# Designing a minibinder for a TipAS antibiotic-recognition domain

The target was a TipAS antibiotic-recognition domain-containing protein from Eubacteriales.

Target sequence: MGEELLEVLNAAFQAGDPAGDLAQEAVKLHRQWLSYYWHSYSKEAHIGLAQMYVDDERFRAYYDQKQPGTAAFLRDAVLVFAGKKK

Starting binder: MKKLSYEELIETYKFNLLEMDAYRENSKKRNESLLEMFIDMASGVISQLEEQDPDDPEVKELLKEFKKYKKEFTKAYKKLMAEKAKKKKSQ

This is the structural model for those sequences.
């Protein structure tokens, strides 16, 4: 699992800018981890997966374990990465 | 890309299985790209698990679950594509 991802993501959330360098590094780490089982990357699919983390209590609890709102922050950072949010 | 130990790889596949379970529960929010992604993921994981010890109970259980989800998501994908063809006529 992505312990490094969670560390970077929580630090990025404390910085508070989903467009910031640390938030975008977290998105790249998430994409890298997904590449262990996903080879046909698509930004639209990545957005959908990140939104599912927000919508599903199990994944929301996983990402929010240290800070409430971390799953939503990841979703917003993915939207920025995909060019759907500034 | 970092090499994962066997145990780390199994944990990664278990996390992906939870993603598939969550998506199945929310399949009413259909997305062509997500269905394609999950079918691709399941296909790759199945192939990797078939290279592992067939007598490992965790490998057996994961194979069963990923094959089930691949089958379900393939059916959902075909249904979605048929529905999209009908809806492309609406204005």
């Amino acid at each position: 699992m992505g312990e490094e991802l969670l560390e970077v993501l929580n630090a990025a959330f404390q910085a508070g800018d989903p467009a910031g360098d640390l938030a975008q590094e977290a998105v790249k780490l998430h994409r890298q981890w997904l590449s262990y089982y996903w080879h046909s990357y698509s930004k639209e699919a990545h957005i959908g997966l990140a939104q599912m983390y927000v919508d599903d209590e199990r994944f929301r609890a996983y990402y929010d374990q240290k800070q409430p709102g971390t799953a939503a922050f990841l979703r917003d950072a993915v939207l920025v990465f995909a060019g759907k949010k500034k | 890309m970092k090499k994962l130990s066997y145990e780390e790889l199994i944990e990664t596949y278990k996390f992906n299985l939870l993603e598939m379970d969550a998506y199945r529960e929310n399949s009413k929010k259909r997305n062509e790209s997500l269905l394609e992604m999950f079918i691709d993921m399941a296909s790759g994981v199945i192939s990797q698990l078939e290279e592992q010890d067939p007598d490992d109970p965790e490998v057996k259980e994961l194979l069963k679950e990923f094959k089930k989800y691949k089958k379900e998501f393939t059916k959902a994908y075909k249904k979605l594509m048929a529905e999209k063809a009908k809806k492309k006529k609406s204005q």

All structures here were computer models, and all binding outcomes were predicted from them rather than measured.

## Trial 1: L4V

The binder mutation L4V was predicted to be deleterious. In the N-terminal loop, valine lay against target Y36 just as leucine had, so the contacts did not explain the loss. The starting binder remained the working design.

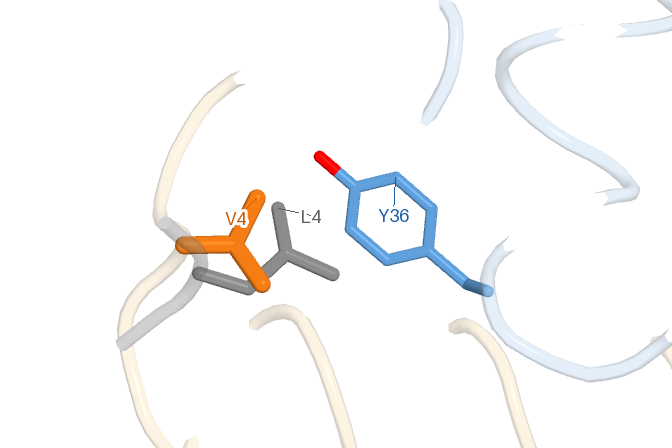
L4V beside target Y36, with the old side chain gray, the new one orange and target residues blue. Each close-up shows one of several predicted models, with close polar atoms joined by dashes; only those that persist from model to model count as bonds in the text.

## Trial 2: Y13E, N16I, E19F, M37G

Together, Y13E, N16I, E19F and M37G scored far below the working design. On binder helix 1, E13 gained a hydrogen bond to target Y37, and I16 still touched that ring. F19 could not replace glutamate's hydrogen bonds to target Y37 and Y53. On helix 2, glycine gave up methionine's packing against target W38, A45 and L49. Either loss may have contributed.

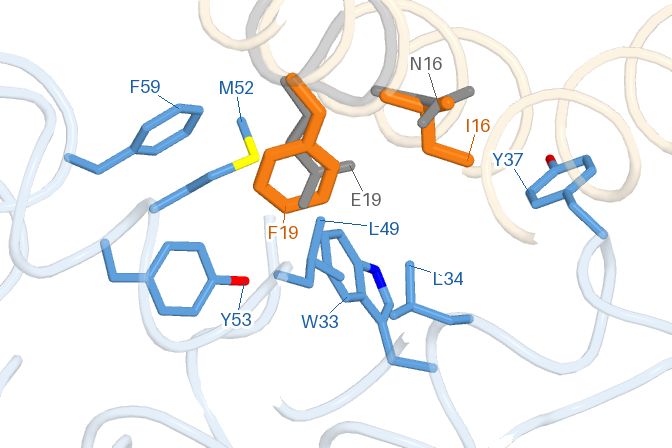
E19F and N16I near target W33, Y37, L49, Y53 and F59.

## Trial 3: T12L, E19L, S33N, M41F

The predicted effect of T12L, E19L, S33N and M41F was negative. L12 additionally reached target Y36, and F41, on helix 2, retained target Y37 and W38. However, L19 lost the hydrogen bonds to target Y37 and Y53, and N33 lost one to target E44. Greasier side chains plausibly failed to compensate for these polar links.

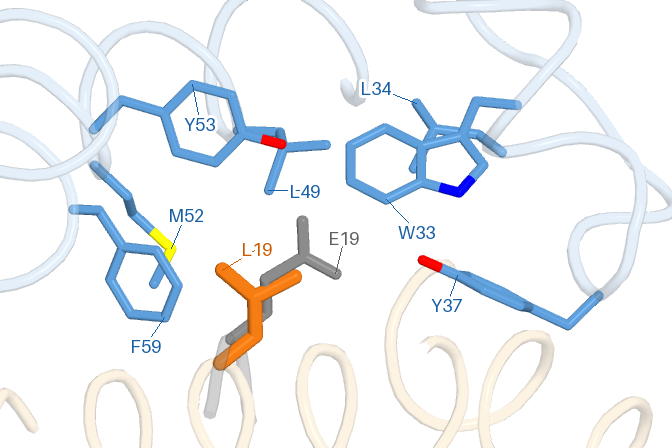
E19L among target L49, M52, Y53 and F59.

## Trial 4: M41Q

M41Q was predicted to impair binding. Glutamine still rested on target Y37 and W38, but its polar amide probably suited those aromatic rings less than methionine's flexible, nonpolar chain. Nearby, binder M37 left target L49, and binder D40 lost its hydrogen bond to the target H39 backbone.

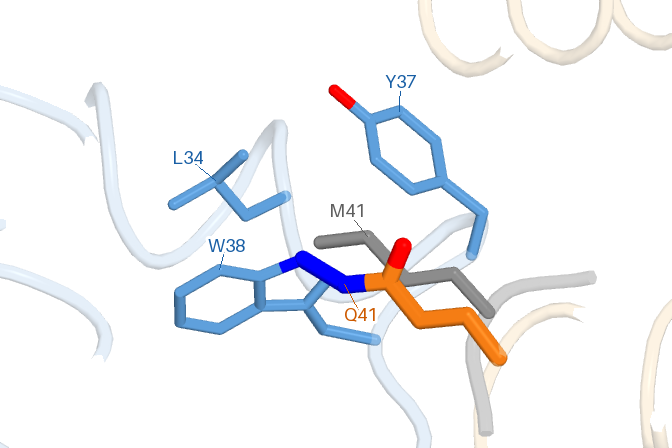
M41Q beside target L34, Y37 and W38.

## Trial 5: N16R, L18M, Y23F, M41I

The combination N16R, L18M, Y23F and M41I scored below the working design. R16 added contact with target L34 and M18 with target R58, while I41 kept methionine's partners. F23 only grazed target M52, and the salt bridge from binder D21 to target R58 disappeared. No single mutation could be blamed.

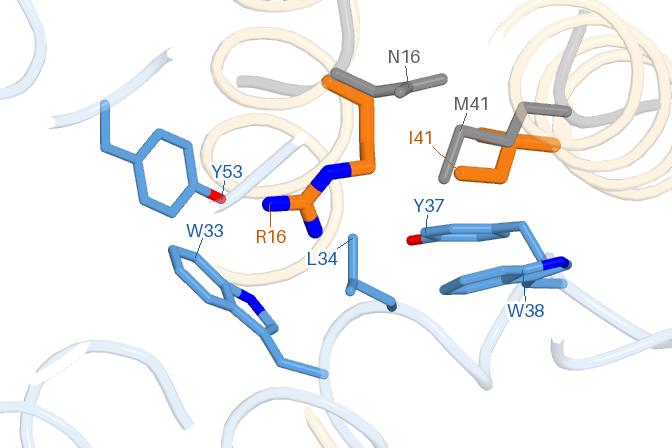
M41I and N16R near target L34, Y37 and W38.

## Trial 6: K2R, Y13H, F15L, A22S

K2R, Y13H, F15L and A22S were predicted to be strongly deleterious. H13 settled against target Y37, and S22 added a hydrogen bond to target D56. But R2 lost the backbone hydrogen bond to target Y36, and L15 kept target Y62 while losing W33 and F59. Leucine probably covered this aromatic patch less well than phenylalanine.

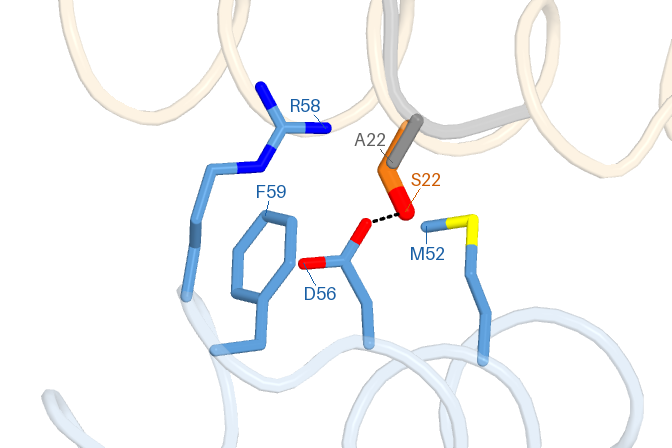
A22S near target M52, D56, R58 and F59.

## Trial 7: T12H

T12H was predicted to improve binding and was carried into the working design. Threonine, on helix 1, had simply leaned on target W33 and Y37. Histidine kept both, reached target Y36, and hydrogen-bonded to Y37 and to W33, including its backbone. A ring that can both pack and form hydrogen bonds seemed well matched to this cluster. Binder Q48 also gained a hydrogen bond to the target Y36 backbone, although binder E19 lost its bond to target Y37.

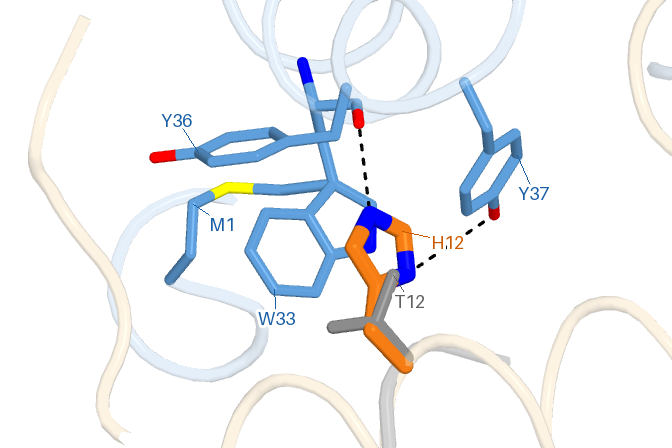
T12H beside target W33, Y36 and Y37.

## Trial 8: M1Q, L18M, G44S, V45I

With M1Q, L18M, G44S and V45I, the binder scored above the working design, and all four were kept. Q1 turned a packing contact with target S35 into a hydrogen bond. On helix 2, where glycine had hardly reached the target, S44 touched Y37 and hydrogen-bonded to H39. M18 stayed on target F59 and I45 on target Y37. The added hydrogen bonds were a plausible source of the gain, but no mutation was tested alone.

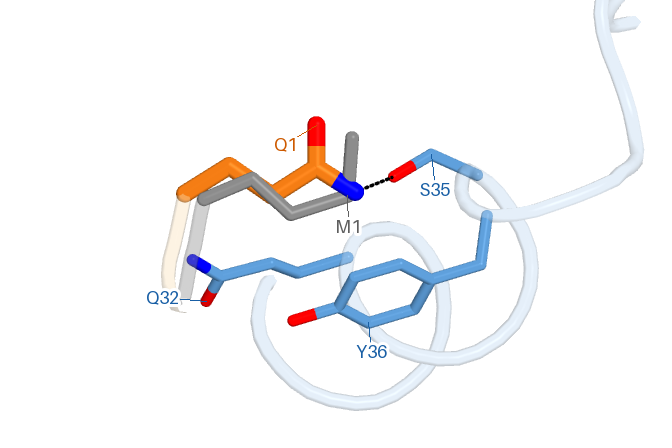
M1Q near target Q32, S35 and Y36.

## Trial 9: Y13F

Y13F was predicted to be neutral and was not adopted. Phenylalanine packed against target Y37 as tyrosine had, suggesting that the binder's hydroxyl added little.

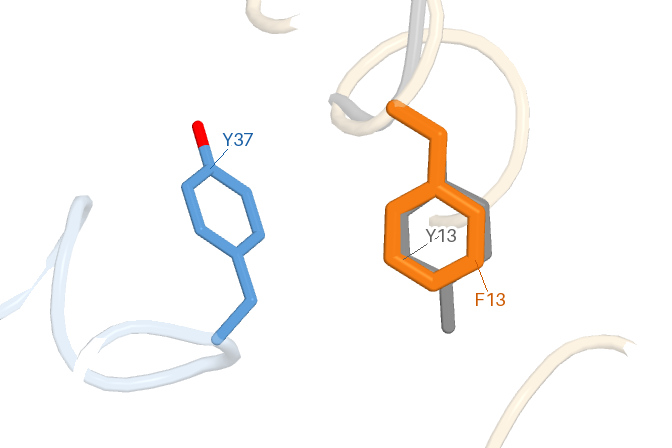
Y13F beside target Y37.

## Trial 10: K2M, N16L, A22M, S44L

For K2M, N16L, A22M and S44L, the predicted effect was strongly negative. L16 added packing with target W33, and M22 with target Y53. Yet M2 lost the backbone hydrogen bond to target Y36, and L44 could not hydrogen-bond to target H39. Binder Q1 and H12 also lost their bonds to target S35 and the W33 backbone, respectively. The extra bulk may have disturbed the fit these bonds required.

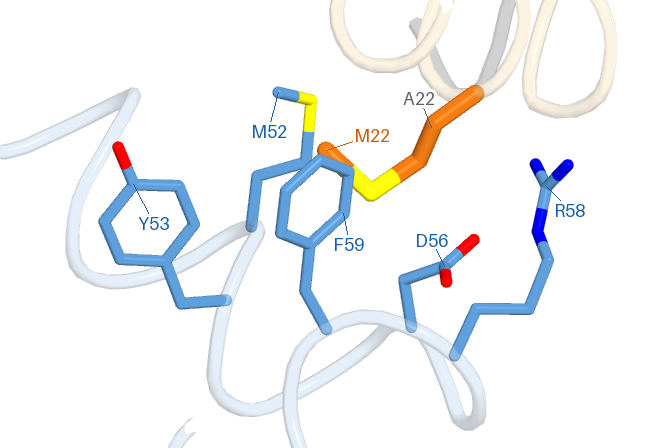
A22M among target M52, Y53, D56 and F59.

## Trial 11: M18A, D21S, L34I, F38V

M18A, D21S, L34I and F38V scored about level with the working design, which stayed unchanged. A18 still reached target F59, and I34 kept target A45 and G48. Binder D21 and F38 had by now only brushed target R58 and L49, respectively, so shrinking them probably sacrificed little.

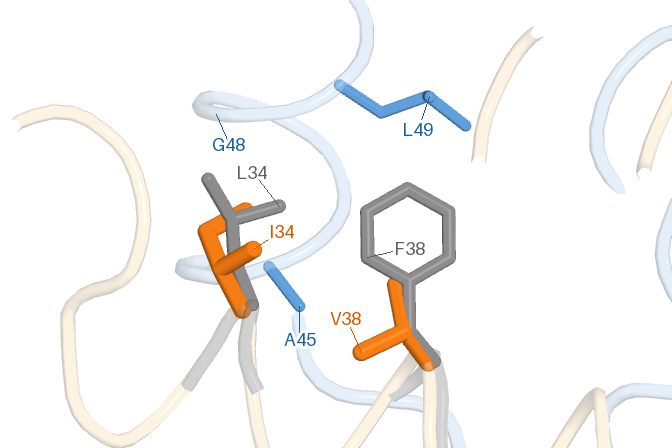
L34I and F38V near target A45, G48 and L49.

## Trial 12: H12I, A22S, D40E, M41I

H12I, A22S, D40E and M41I were predicted to impair binding. S22 again hydrogen-bonded to target D56, E40 preserved aspartate's bonds to target H39 and S40, and I41 stayed on target Y37 and W38. Isoleucine at position 12, however, lost target Y36 and all of histidine's hydrogen bonds, a likely cost given trial 7. Binder S44 also lost its bond to target H39.

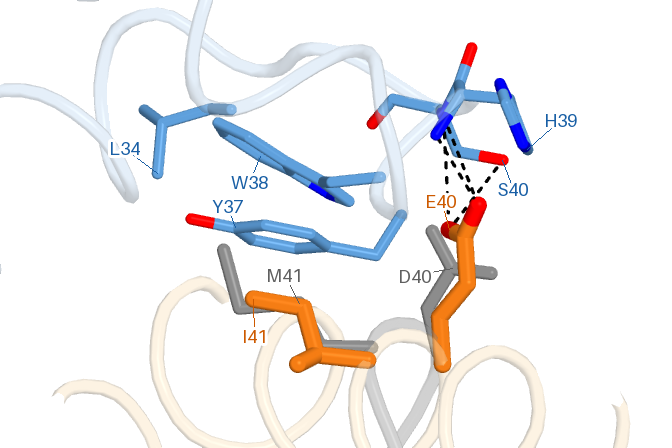
D40E and M41I beside target Y37, W38, H39 and S40.

## Trial 13: Y13A

The predicted effect of Y13A was negative. Alanine no longer reached target Y37, neighbouring binder H12 lost hydrogen bonds to target W33 and Y37, and binder K2 lost its bond to target Y36. Taken with the neutral Y13F, this suggested that the ring at position 13 helped hold this region in place.

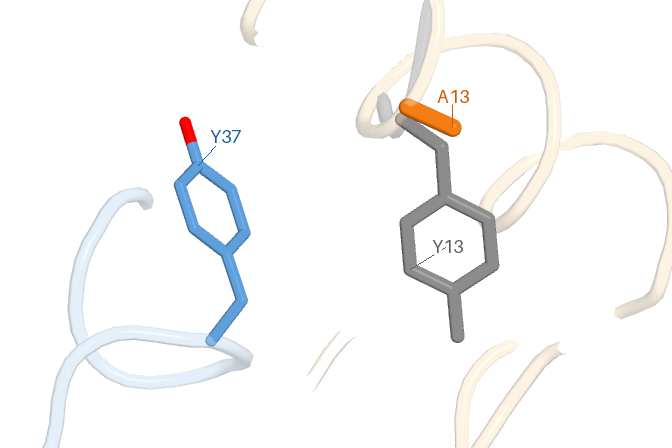
Y13A beside target Y37.

## Trial 14: K2A, F15Y, E19K, A22D

K2A, F15Y, E19K and A22D scored far below the working design. The binder could not be placed reliably, so no new contacts could be read. Previously, binder K2 had bonded to target Y36, F15 had touched target F59 and Y62, E19 had bonded to target Y53, and A22 had sat against target D56. Reversing the charge at 19 and putting an acid beside that aspartate were possible causes.

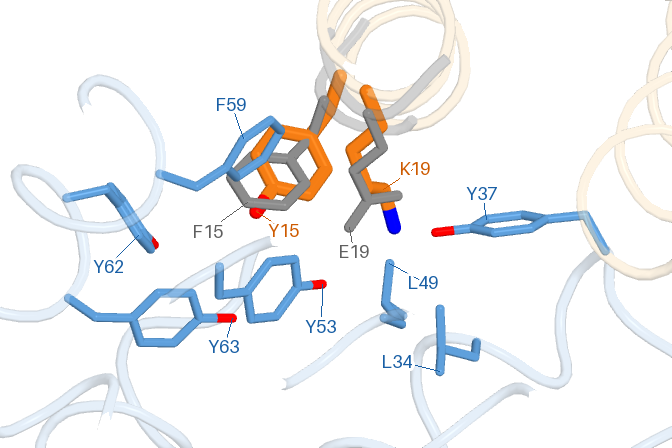
E19K and F15Y with target L49, Y53, F59 and Y62.

## Trial 15: Y23W, E25W, M41Y, S44Q

Y23W, E25W, M41Y and S44Q were predicted to be highly deleterious. W23 scarcely met target M52, much like tyrosine, and W25 gave up the salt bridge to target R58. Y41 gained a hydrogen bond to the target L34 backbone, and Q44 kept the bond to target H39. Meanwhile, binder H12 and D40 lost bonds to the backbones of target W33 and S40, respectively, perhaps reflecting crowding by the larger side chains.

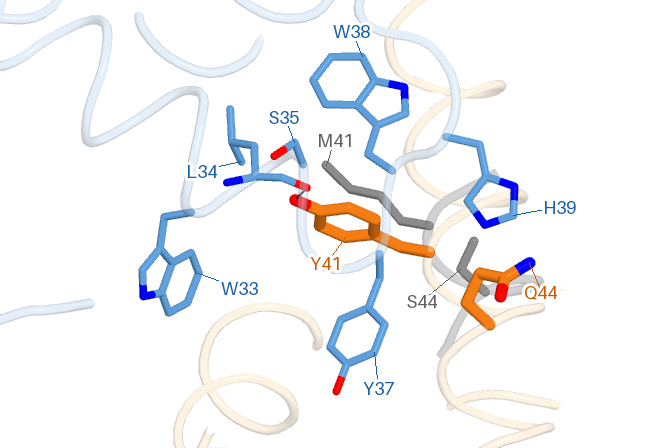
M41Y and S44Q near target L34, Y37, W38 and H39.

## Trial 16: F15V

F15V scored below the working design. Phenylalanine had bridged target F59 and Y62, whereas valine touched only the target's N-terminal M1. As with leucine in trial 6, a smaller aliphatic side chain seemed unable to span the aromatic patch, and here the mutation stood alone.

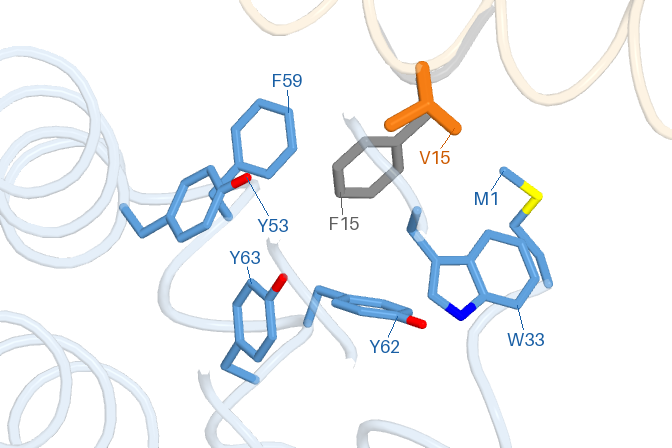
F15V with target M1, F59 and Y62.

## Trial 17: Y23M, S33A, M37I, M41Y

Y23M, S33A, M37I and M41Y were predicted to impair binding severely. M23 gained packing on target G48 and M52, but helix 2 sat differently. A33 left target E44 and A45, and I37 traded target W38, A45 and L49 for S42. Binder Y41 abandoned target Y37 and bonded to the backbones of target S40 and S42. These new contacts apparently did not make up for the original packing.

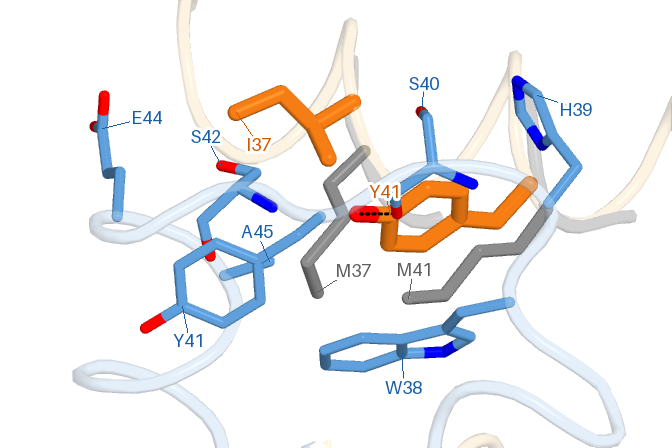
M41Y and M37I near target W38, H39, S40, S42 and A45, with the old binder laid onto the new pose.

## The final design

The best design came from trial 8 and carried M1Q, T12H, L18M, G44S and V45I. It scored above the starting binder, and its interface was modelled with confidence.

Final binder: QKKLSYEELIEHYKFNLMEMDAYRENSKKRNESLLEMFIDMASSIISQLEEQDPDDPEVKELLKEFKKYKKEFTKAYKKLMAEKAKKKKSQ

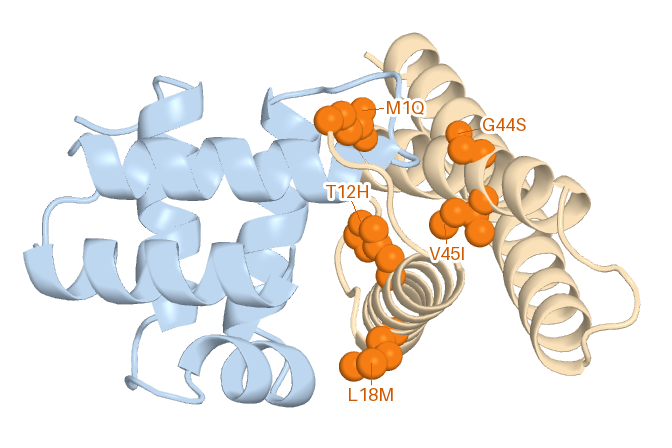
The final complex, with the target pale blue, the binder pale orange and side chains that differ from the start as orange spheres.

## What the target wants

Around target W33, Y36 and Y37, the predictions favored packing combined with hydrogen bonding. Single mutations supported histidine at binder position 12, tyrosine or phenylalanine at 13, and leucine over valine at 4. They also supported phenylalanine at 15, against target F59 and Y62, and methionine over glutamine at 41, against target Y37 and W38.

Grouped mutations gave less certain guidance. They favored keeping binder E19 for target Y53, E25 for target R58, a small A22 beside target D56, and M37 against target W38, A45 and L49. Polar Q1, D40 and S44 appeared to suit target S35, S40 and H39, respectively, with binder K2 holding target Y36 through a backbone hydrogen bond. Binder positions 18, 21, 34 and 38 tolerated a joint change.

The predictions argued against shrinking the binder's rings at 13 and 15, trading its hydrogen bonds for hydrophobic bulk, or making sets of changes that displaced M37 and M41 from their packing on the target.